# Designing a minibinder against 50S ribosomal protein L7 serine acetyltransferase

This site on 50S ribosomal protein L7 serine acetyltransferase poses a problem of mixed chemistry. Aromatic and aliphatic side chains share the surface with acids, bases and exposed backbone. Covering a nonpolar group is generally favorable, but taking water away from a polar one carries a cost unless a new partner replaces it. A binder has to manage both at once.

Target sequence: MFFRTVGNDVQLGLLTEVQAGALFALTDACRNHLRPWLPWVDETRTVEDTKAFIRRSLQQFADNNGFQAGIWYRGELAGVIGFHYLDWTNRRTEIGYWLAEHLQGRGIMTMACREMVDIALRDYGLHRVEIRVAAENRKSRAIPERLGFVQEGVLRQAAWLYDRYVDVIVYSMLKRDWEMVSPQEVER

Starting binder, 68 residues: MRMSDDEREAEYRRLEEIFFRVMRLRAALGRVEENNGGSEAGRREIRAIKRKLAEVRAEILEIIDRLA

Modelled complex:
Amino acid sequence: MFFRTVGNDVQLGLLTEVQAGALFALTDACRNHLRPWLPWVDETRTVEDTKAFIRRSLQQFADNNGFQAGIWYRGELAGVIGFHYLDWTNRRTEIGYWLAEHLQGRGIMTMACREMVDIALRDYGLHRVEIRVAAENRKSRAIPERLGFVQEGVLRQAAWLYDRYVDVIVYSMLKRDWEMVSPQEVER
Amino acid sequence: MRMSDDEREAEYRRLEEIFFRVMRLRAALGRVEENNGGSEAGRREIRAIKRKLAEVRAEILEIIDRLA
Repeated sequence: MFFRTVGNDVQLGLLTEVQAGALFALTDACRNHLRPWLPWVDETRTVEDTKAFIRRSLQQFADNNGFQAGIWYRGELAGVIGFHYLDWTNRRTEIGYWLAEHLQGRGIMTMACREMVDIALRDYGLHRVEIRVAAENRKSRAIPERLGFVQEGVLRQAAWLYDRYVDVIVYSMLKRDWEMVSPQEVER
Repeated sequence: MRMSDDEREAEYRRLEEIFFRVMRLRAALGRVEENNGGSEAGRREIRAIKRKLAEVRAEILEIIDRLA
């Protein structure tokens, strides 16, 4: 189930339908926290919508177009992190994520994101990872900033979130810079 | 074809194993492209790895179909 374990507390696993009930319950419990930043929250109305998301994510994995991982904290499902796509022509990807409200501020997402950047830039051999975050979402912006991503710009009013347009910040990490910021030994 | 809970769990474990195999194949592909991608031998190896990845894709799709 888990393809990464970070310390004793954080684990990453491929999302399958086994987690659909827990993931829906987590989403449902966190709607007010998630909705201001994520356009899909209102359309996740039942566990069947979460199963559909997971099936699409497994199809994405089958198509070599990235995957969606569950984040576990001390054995409980805590959130989701994944690749929106894998662009093999340009050797790039974009990471998206969310974490349960009650687990904010513990470094959980920073640890999960570091592992996903490692997968993208080291294991998959991509050149570039992007993270795009609404400009006012300070907690989500802190993740790429802590990891040493470069802020490349502001996409003015680039996202429609229910009743408003928001500015979107583009962060990037390049393979060469990642090897300097987060060096790791090759062990096989 | 309805699967028992044990059979479904076995399929998910199989997906995890496939995930690690994909990661190894991708790492191998990246290395060859960086070191030998311009040579005929390197291009032949790249094609062989891509063929294996296509086979893995078919395997994943079969598992997804059984789990549906």

All structures and outcomes here are computed rather than measured, so every statement about binding is a prediction from a modelled interface.

The binder meets the target with two helices. Helix 1 runs from target E17, past target F3, F61 and F67, to target Y124 and R91. Helix 2 lies against the target's stretch from L58 to D63. Each round makes one or more replacements in the baseline, meaning the best design so far.

## The aromatic patch and its rim

Round 1 makes the replacement E16V in helix 1, and the prediction amounts to a neutral change. Valine touches target M1 just as glutamate does, which suggests that this contact has no particular need for a charge. The starting design remains the baseline.

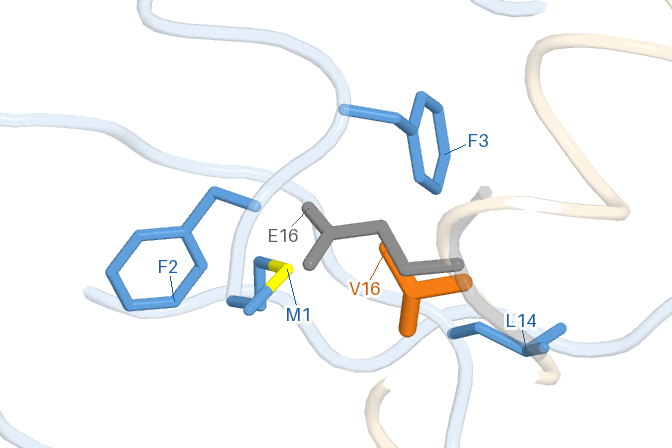
Binder E16V beside target M1, F2, F3 and L14, with the old side chain gray, the new one orange and target residues blue. The close-ups each come from a single predicted structure, whose polar contacts are dashed; the text goes by what most predictions agree on, which may be fewer bonds.

Round 2 tries F19E, one turn along the helix, which seems to hurt predicted binding severely. The phenylalanine rests among target F3, F61 and F67, whereas the glutamate variant cannot be placed reliably on the target. A likely reason is that these rings offer a carboxylate little in exchange for its lost water. Binder F19 stays.

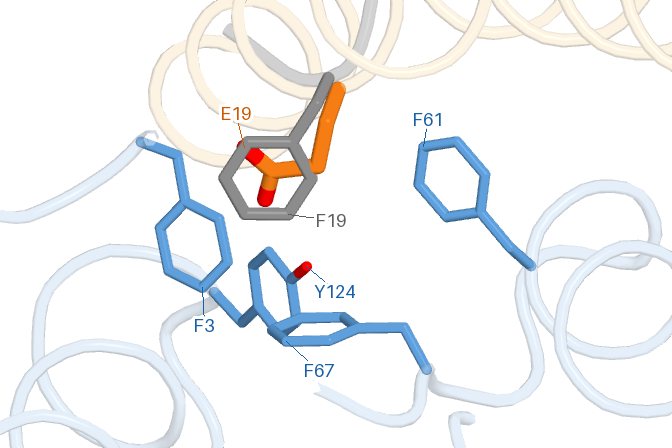
Binder F19E with target F3, F61, F67 and Y124.

Round 3 tests F19D. Relative to the baseline, it is predicted to make a far poorer binder. Again no dependable bound arrangement emerges, so there are no new contacts to inspect. Aspartate carries the same charge on a shorter side chain and presumably suits the aromatic patch no better. The baseline stands.

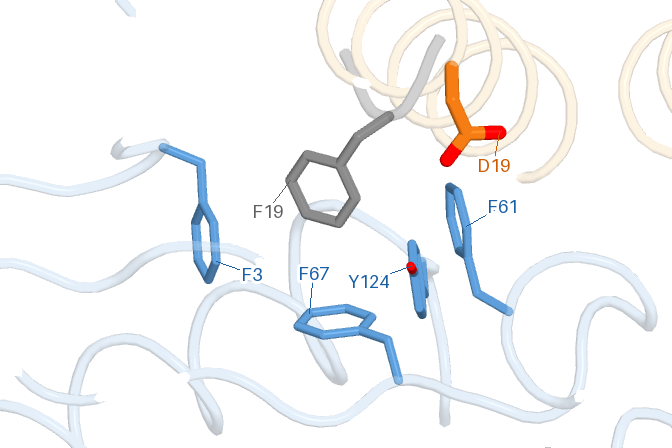
Binder F19D, laid onto the earlier design's pose, with target F3, F61, F67 and Y124.

## Around target T16 and L58

Round 4 introduces Y12S in helix 1, and the model suggests that affinity is higher than before. Tyrosine lies across target T16, E17 and V18. Serine still touches target T16 and V18 and adds a hydrogen bond to T16. Binder L15 now reaches target T16 too, and binder F20 reaches target M1, so the smaller residue may let the helix settle more closely. Y12S enters the baseline.

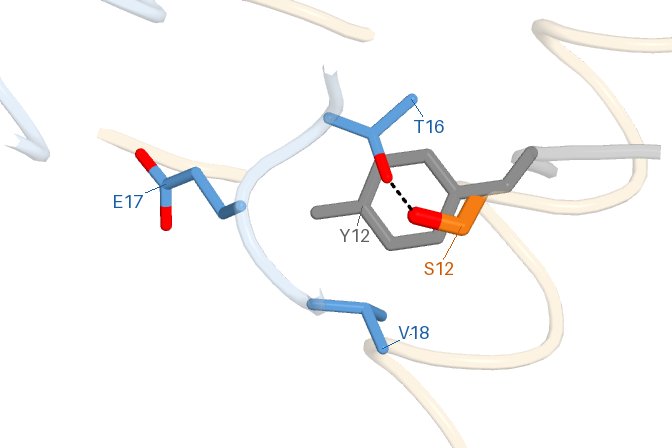
Binder Y12S with target T16, E17 and V18.

Round 5 moves to helix 2 with I64L, and the modelled binder may well hold the target more avidly. Both isomers contact target L58, though leucine's different branching may fit better. Elsewhere, binder R8 gains packing against target E17, while target T16 loses its hydrogen bond with binder S12 and its contact with binder L15. That hydrogen bond therefore appears dispensable. I64L is carried forward.

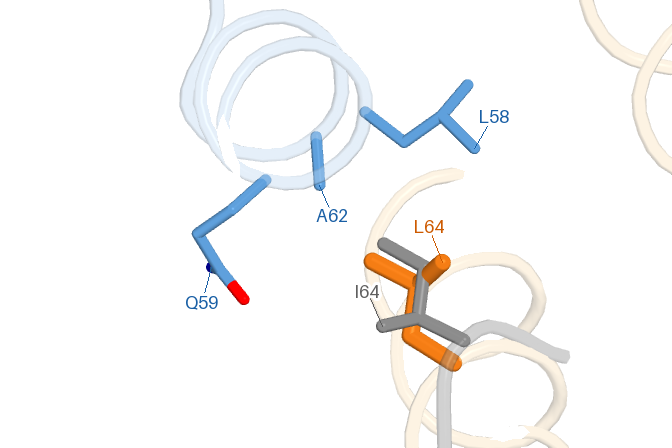
Binder I64L with target L58, Q59 and A62.

Round 6 puts L15D into helix 1, and the computed result is a large setback. Leucine leans on target L58, but aspartate finds no lasting partner. Binder R8 also loses its packing and salt bridge with target E17, and binder S12 leaves target T16. New contacts from binder F19 and M23 do not compensate. A charge beside the target's leucine plausibly shifts this end of the helix, and the replacement is dropped.

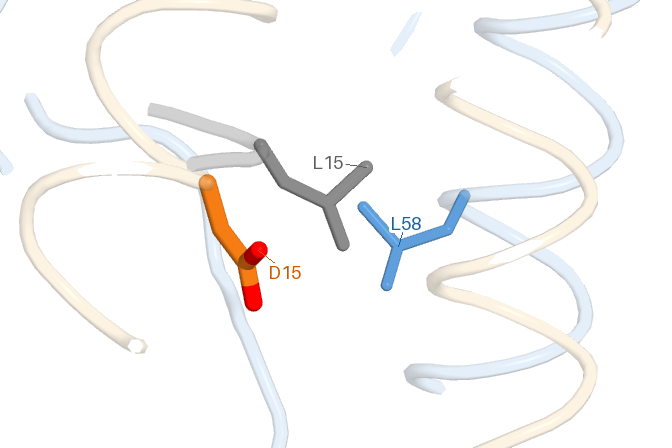
Binder L15D with target L58.

## From the target's N-terminus to D123

Round 7 combines F19M and F20R in helix 1 with R57K in helix 2, a set that appears to weaken predicted binding. Methionine keeps the ring's partners, target F3, L14, F61 and F67. Binder F20 covers target M1, F2 and F3, but arginine retains only F3. At binder position 57, lysine still touches target A62 but lacks arginine's hydrogen bond to that backbone and its salt bridge to target D63. Binder S12 and L15 regain target T16. The cost cannot be assigned to any single replacement, and none is kept.

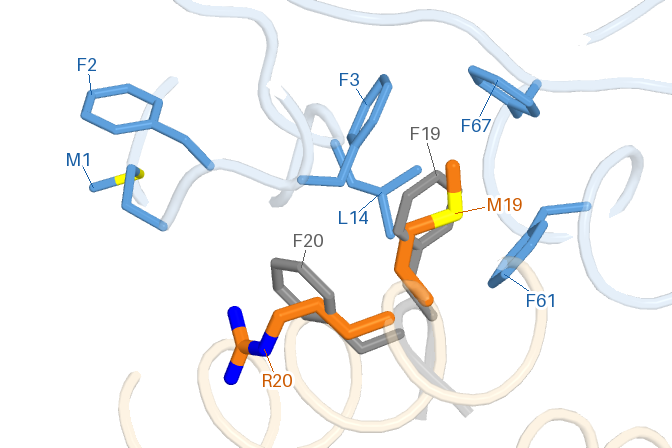
Binder F19M and F20R with target M1, F2, F3, L14, F61 and F67.

Round 8 makes M23Y in the middle of helix 1, giving a binder predicted to be about equivalent to the baseline. Methionine touches target I119 and Y124. Tyrosine keeps both, lies against target D123 and hydrogen-bonds to target R4 and D123. The new bonds may only repay the cost of taking those polar groups out of water. The baseline keeps methionine.

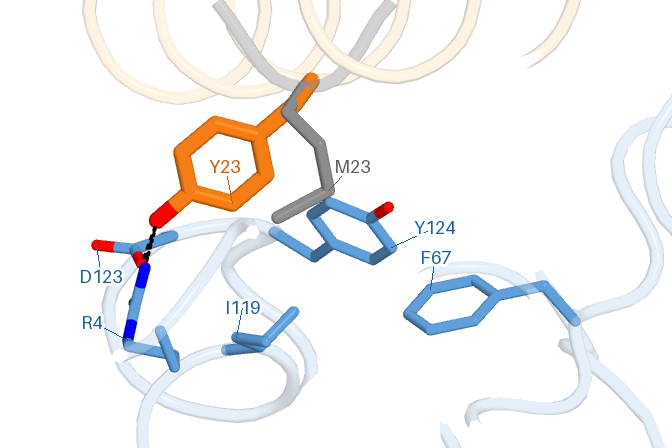
Binder M23Y with target R4, F67, I119, D123 and Y124.

Round 9 joins L15F and A27L in helix 1 to R57K, and the model puts affinity far lower than before. Phenylalanine extends the binder's reach from target L58 to L14 and T16, yet the new leucine only grazes target D123, where alanine sits snugly. Lysine keeps the salt bridge to target D63 but loses the bond to the target's A62 backbone. Binder R8, S12 and M23 lose packing against target E17, T16 and I119, respectively. Added bulk may be lifting the helix, though no replacement is tested alone here. All three are discarded.

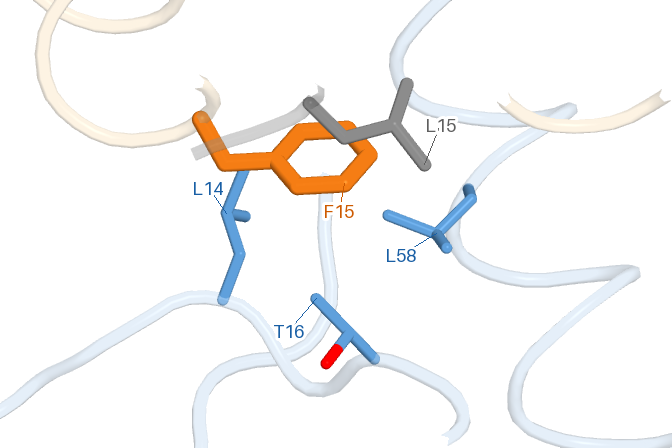
Binder L15F with target L14, T16 and L58.

Round 10 tries A27V, with which the binder is expected to hold the target much as before. Valine meets target D123 as alanine does, so there seems to be room for a little more bulk but no new partner for it. The baseline is unchanged.

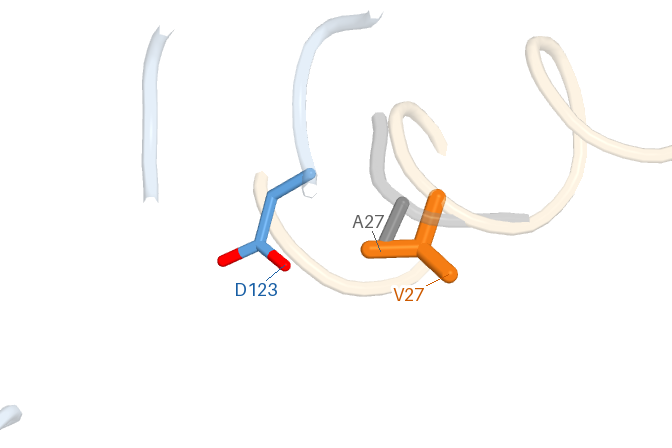
Binder A27V with target D123.

## The edge around target E17 and V18

Round 11 makes E16W, and the predicted effect is neutral. Glutamate contacts target M1. Tryptophan also spreads over target T16 and V18 and hydrogen-bonds to the backbone of target L14, while binder S12 and L15 gain contacts nearby. The contacts do not explain why this brings no benefit. Binder E16 stays.

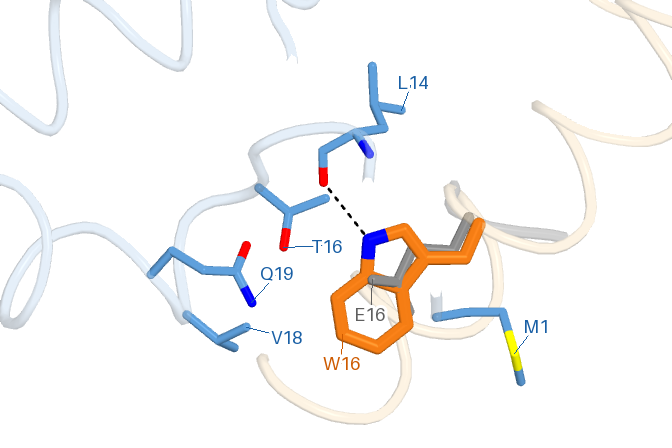
Binder E16W with target M1, L14, T16, V18 and Q19.

Round 12 alters both ends of helix 1 with R8Y, E9M and E34Y, which together seem to damage modelled binding badly. Tyrosine at position 8 still touches target E17 but cannot form arginine's salt bridge. Methionine, like the glutamate before it, meets target V18. E34Y removes a negative charge near target E179 without finding a stable contact, and binder E33 loses its salt bridge to target R91. The lost charge pairs are plausible causes, but their effects cannot be separated. The set is not kept.

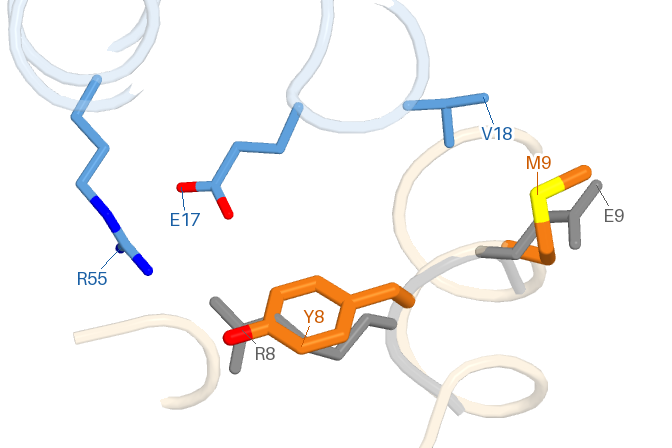
Binder R8Y and E9M with target E17, V18 and R55.

Round 13 tests R8D alone, and it yields a poorer predicted binder than the baseline. Arginine pairs with target E17, despite sitting near the like charge of target R55. Aspartate merely brushes target V18. Binder S12 regains its hydrogen bond to target T16, while binder A27 comes away from target D123. Together with round 12, this suggests that pairing with target E17 is worth the nearby repulsion. Binder R8 remains.

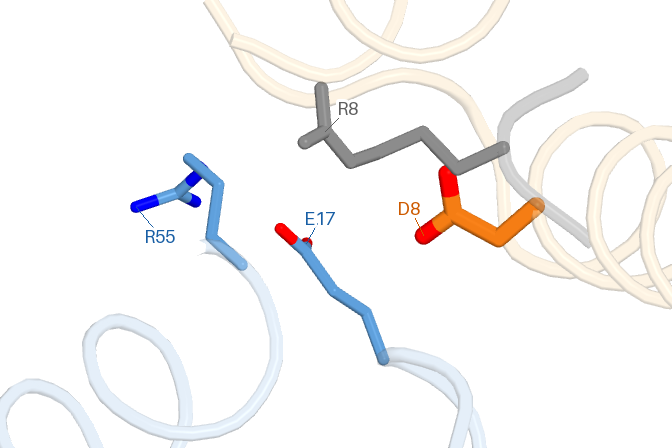
Binder R8D with target E17 and R55.

## From target F61 toward Y124 and R91

Round 14 introduces F19N, and computed affinity ends up much lower than before. Of the ring's partners, target F3, L14, F61 and F67, asparagine retains only F61. The hydrogen bond from binder S12 to target T16 returns without offsetting this. Because asparagine is uncharged, charge alone is unlikely to explain rounds 2 and 3. The common factor appears to be the loss of a large nonpolar side chain, and phenylalanine is retained.

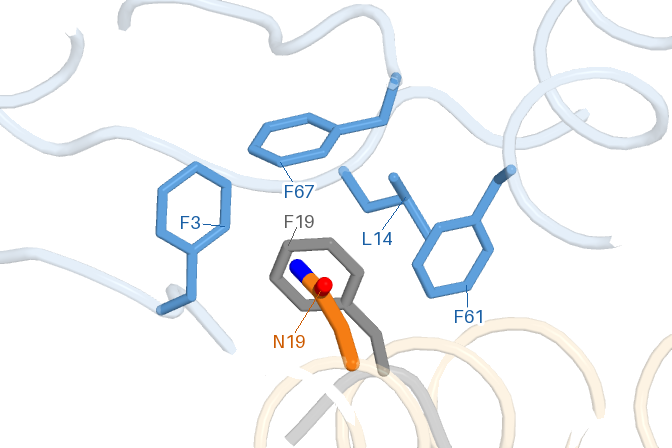
Binder F19N with target F3, L14, F61 and F67.

Round 15 brings together F20R and R26D in helix 1 and L64T in helix 2, and the modelled binder may well grip the target less avidly. Arginine only skims target M1, F2 and F3, which phenylalanine covers. R26D keeps target Y124 but gives up target W88. Threonine trades leucine's packing against target L58 for faint contact with L58 and R55. Binder R57 also exchanges its bonds to target A62 and D63 for one to target N64. Thinner packing in several places probably contributes, in unknown shares. The baseline stands.

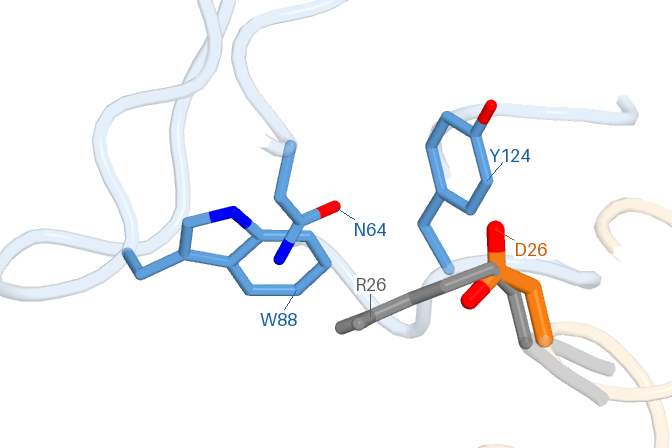
Binder R26D with target N64, W88 and Y124.

Round 16 places M23Y, A27V and G30R along one face of helix 1, and the prediction is an improvement. Tyrosine gives up methionine's contact with target I119, keeps target Y124 and hydrogen-bonds to target R4 and D123. Valine stays against target D123. Where glycine hardly reaches that residue, arginine lies along target Y124 and G125 and hydrogen-bonds to the backbone of target R122.

Since M23Y and A27V are each neutral alone, it is tempting to credit G30R. However, it is never tested by itself, and the replacements may cooperate. All three enter the baseline.

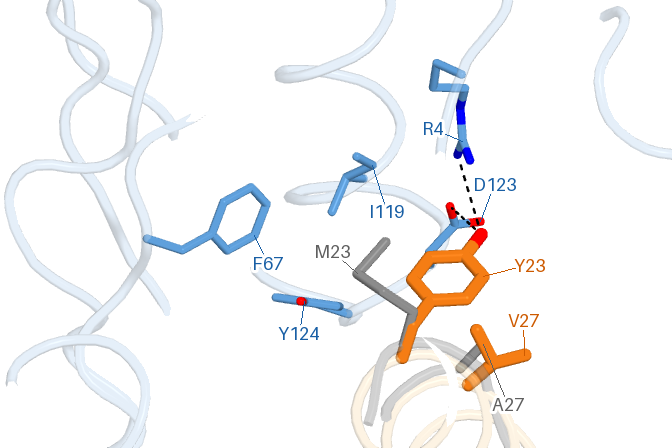
Binder M23Y and A27V with target R4, F67, I119, D123 and Y124.

Round 17 applies R30W and E33Q in helix 1 and R57L in helix 2, which together seem not to matter for predicted binding. Tryptophan covers target Y124 and G125 without arginine's backbone bond. Glutamine turns the salt bridge with target R91 into a hydrogen bond. Leucine forfeits the bridge to target D63 but touches target A62 and N64, and binder S12 and L15 regain target T16. New contacts may balance the lost ones, and the baseline is retained.

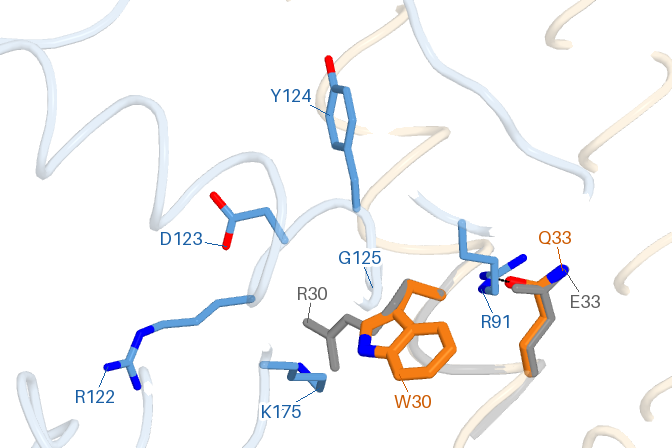
Binder R30W and E33Q with target R91, R122, D123, Y124, G125 and K175.

## The whole interface

The best design overall comes from round 16. It carries Y12S, M23Y, A27V, G30R and I64L, has a confidently modelled interface, and is predicted to bind far better than the starting design.

Final sequence: MRMSDDEREAESRRLEEIFFRVYRLRVALRRVEENNGGSEAGRREIRAIKRKLAEVRAEILEILDRLA

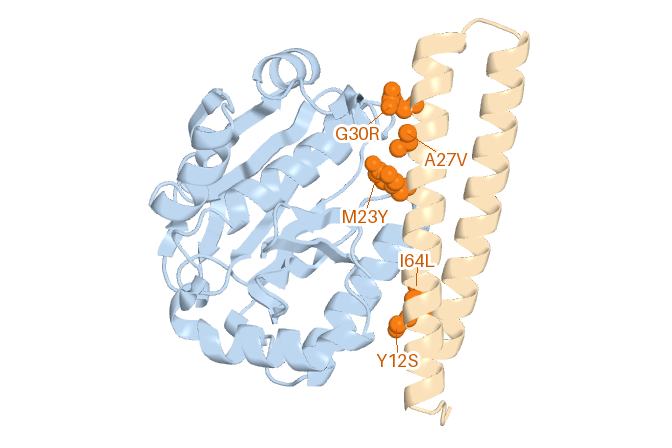
The final complex, with the target pale blue, the binder pale orange and side chains that differ from the start as orange spheres.

The predictions favor a nonpolar center, with binder F19 against target F3, L14, F61 and F67, and leucines at binder positions 15 and 64 against target L58. Binder F20, over the target's N-terminus, and binder R26, along target W88 and Y124, also look worth keeping, though that evidence comes only from combined replacements.

Around this center, the predictions favor arginine at binder position 8 to pair with target E17, and serine over tyrosine at position 12. They also favor binder Y23, V27 and R30 as a group facing the target's stretch from R122 to G125. Binder position 16 accepts quite different side chains, and positions 30, 33 and 57 tolerate a joint change to uncharged residues that stay in contact.

What the predictions disfavor on the binder is an acidic or small polar residue at position 19, aspartate at 8 or 15, and possibly added bulk at 15 and 27 together. Extra contacts alone do not reliably raise predicted affinity, so keep the nonpolar center covered and judge each addition by its effect on the whole interface.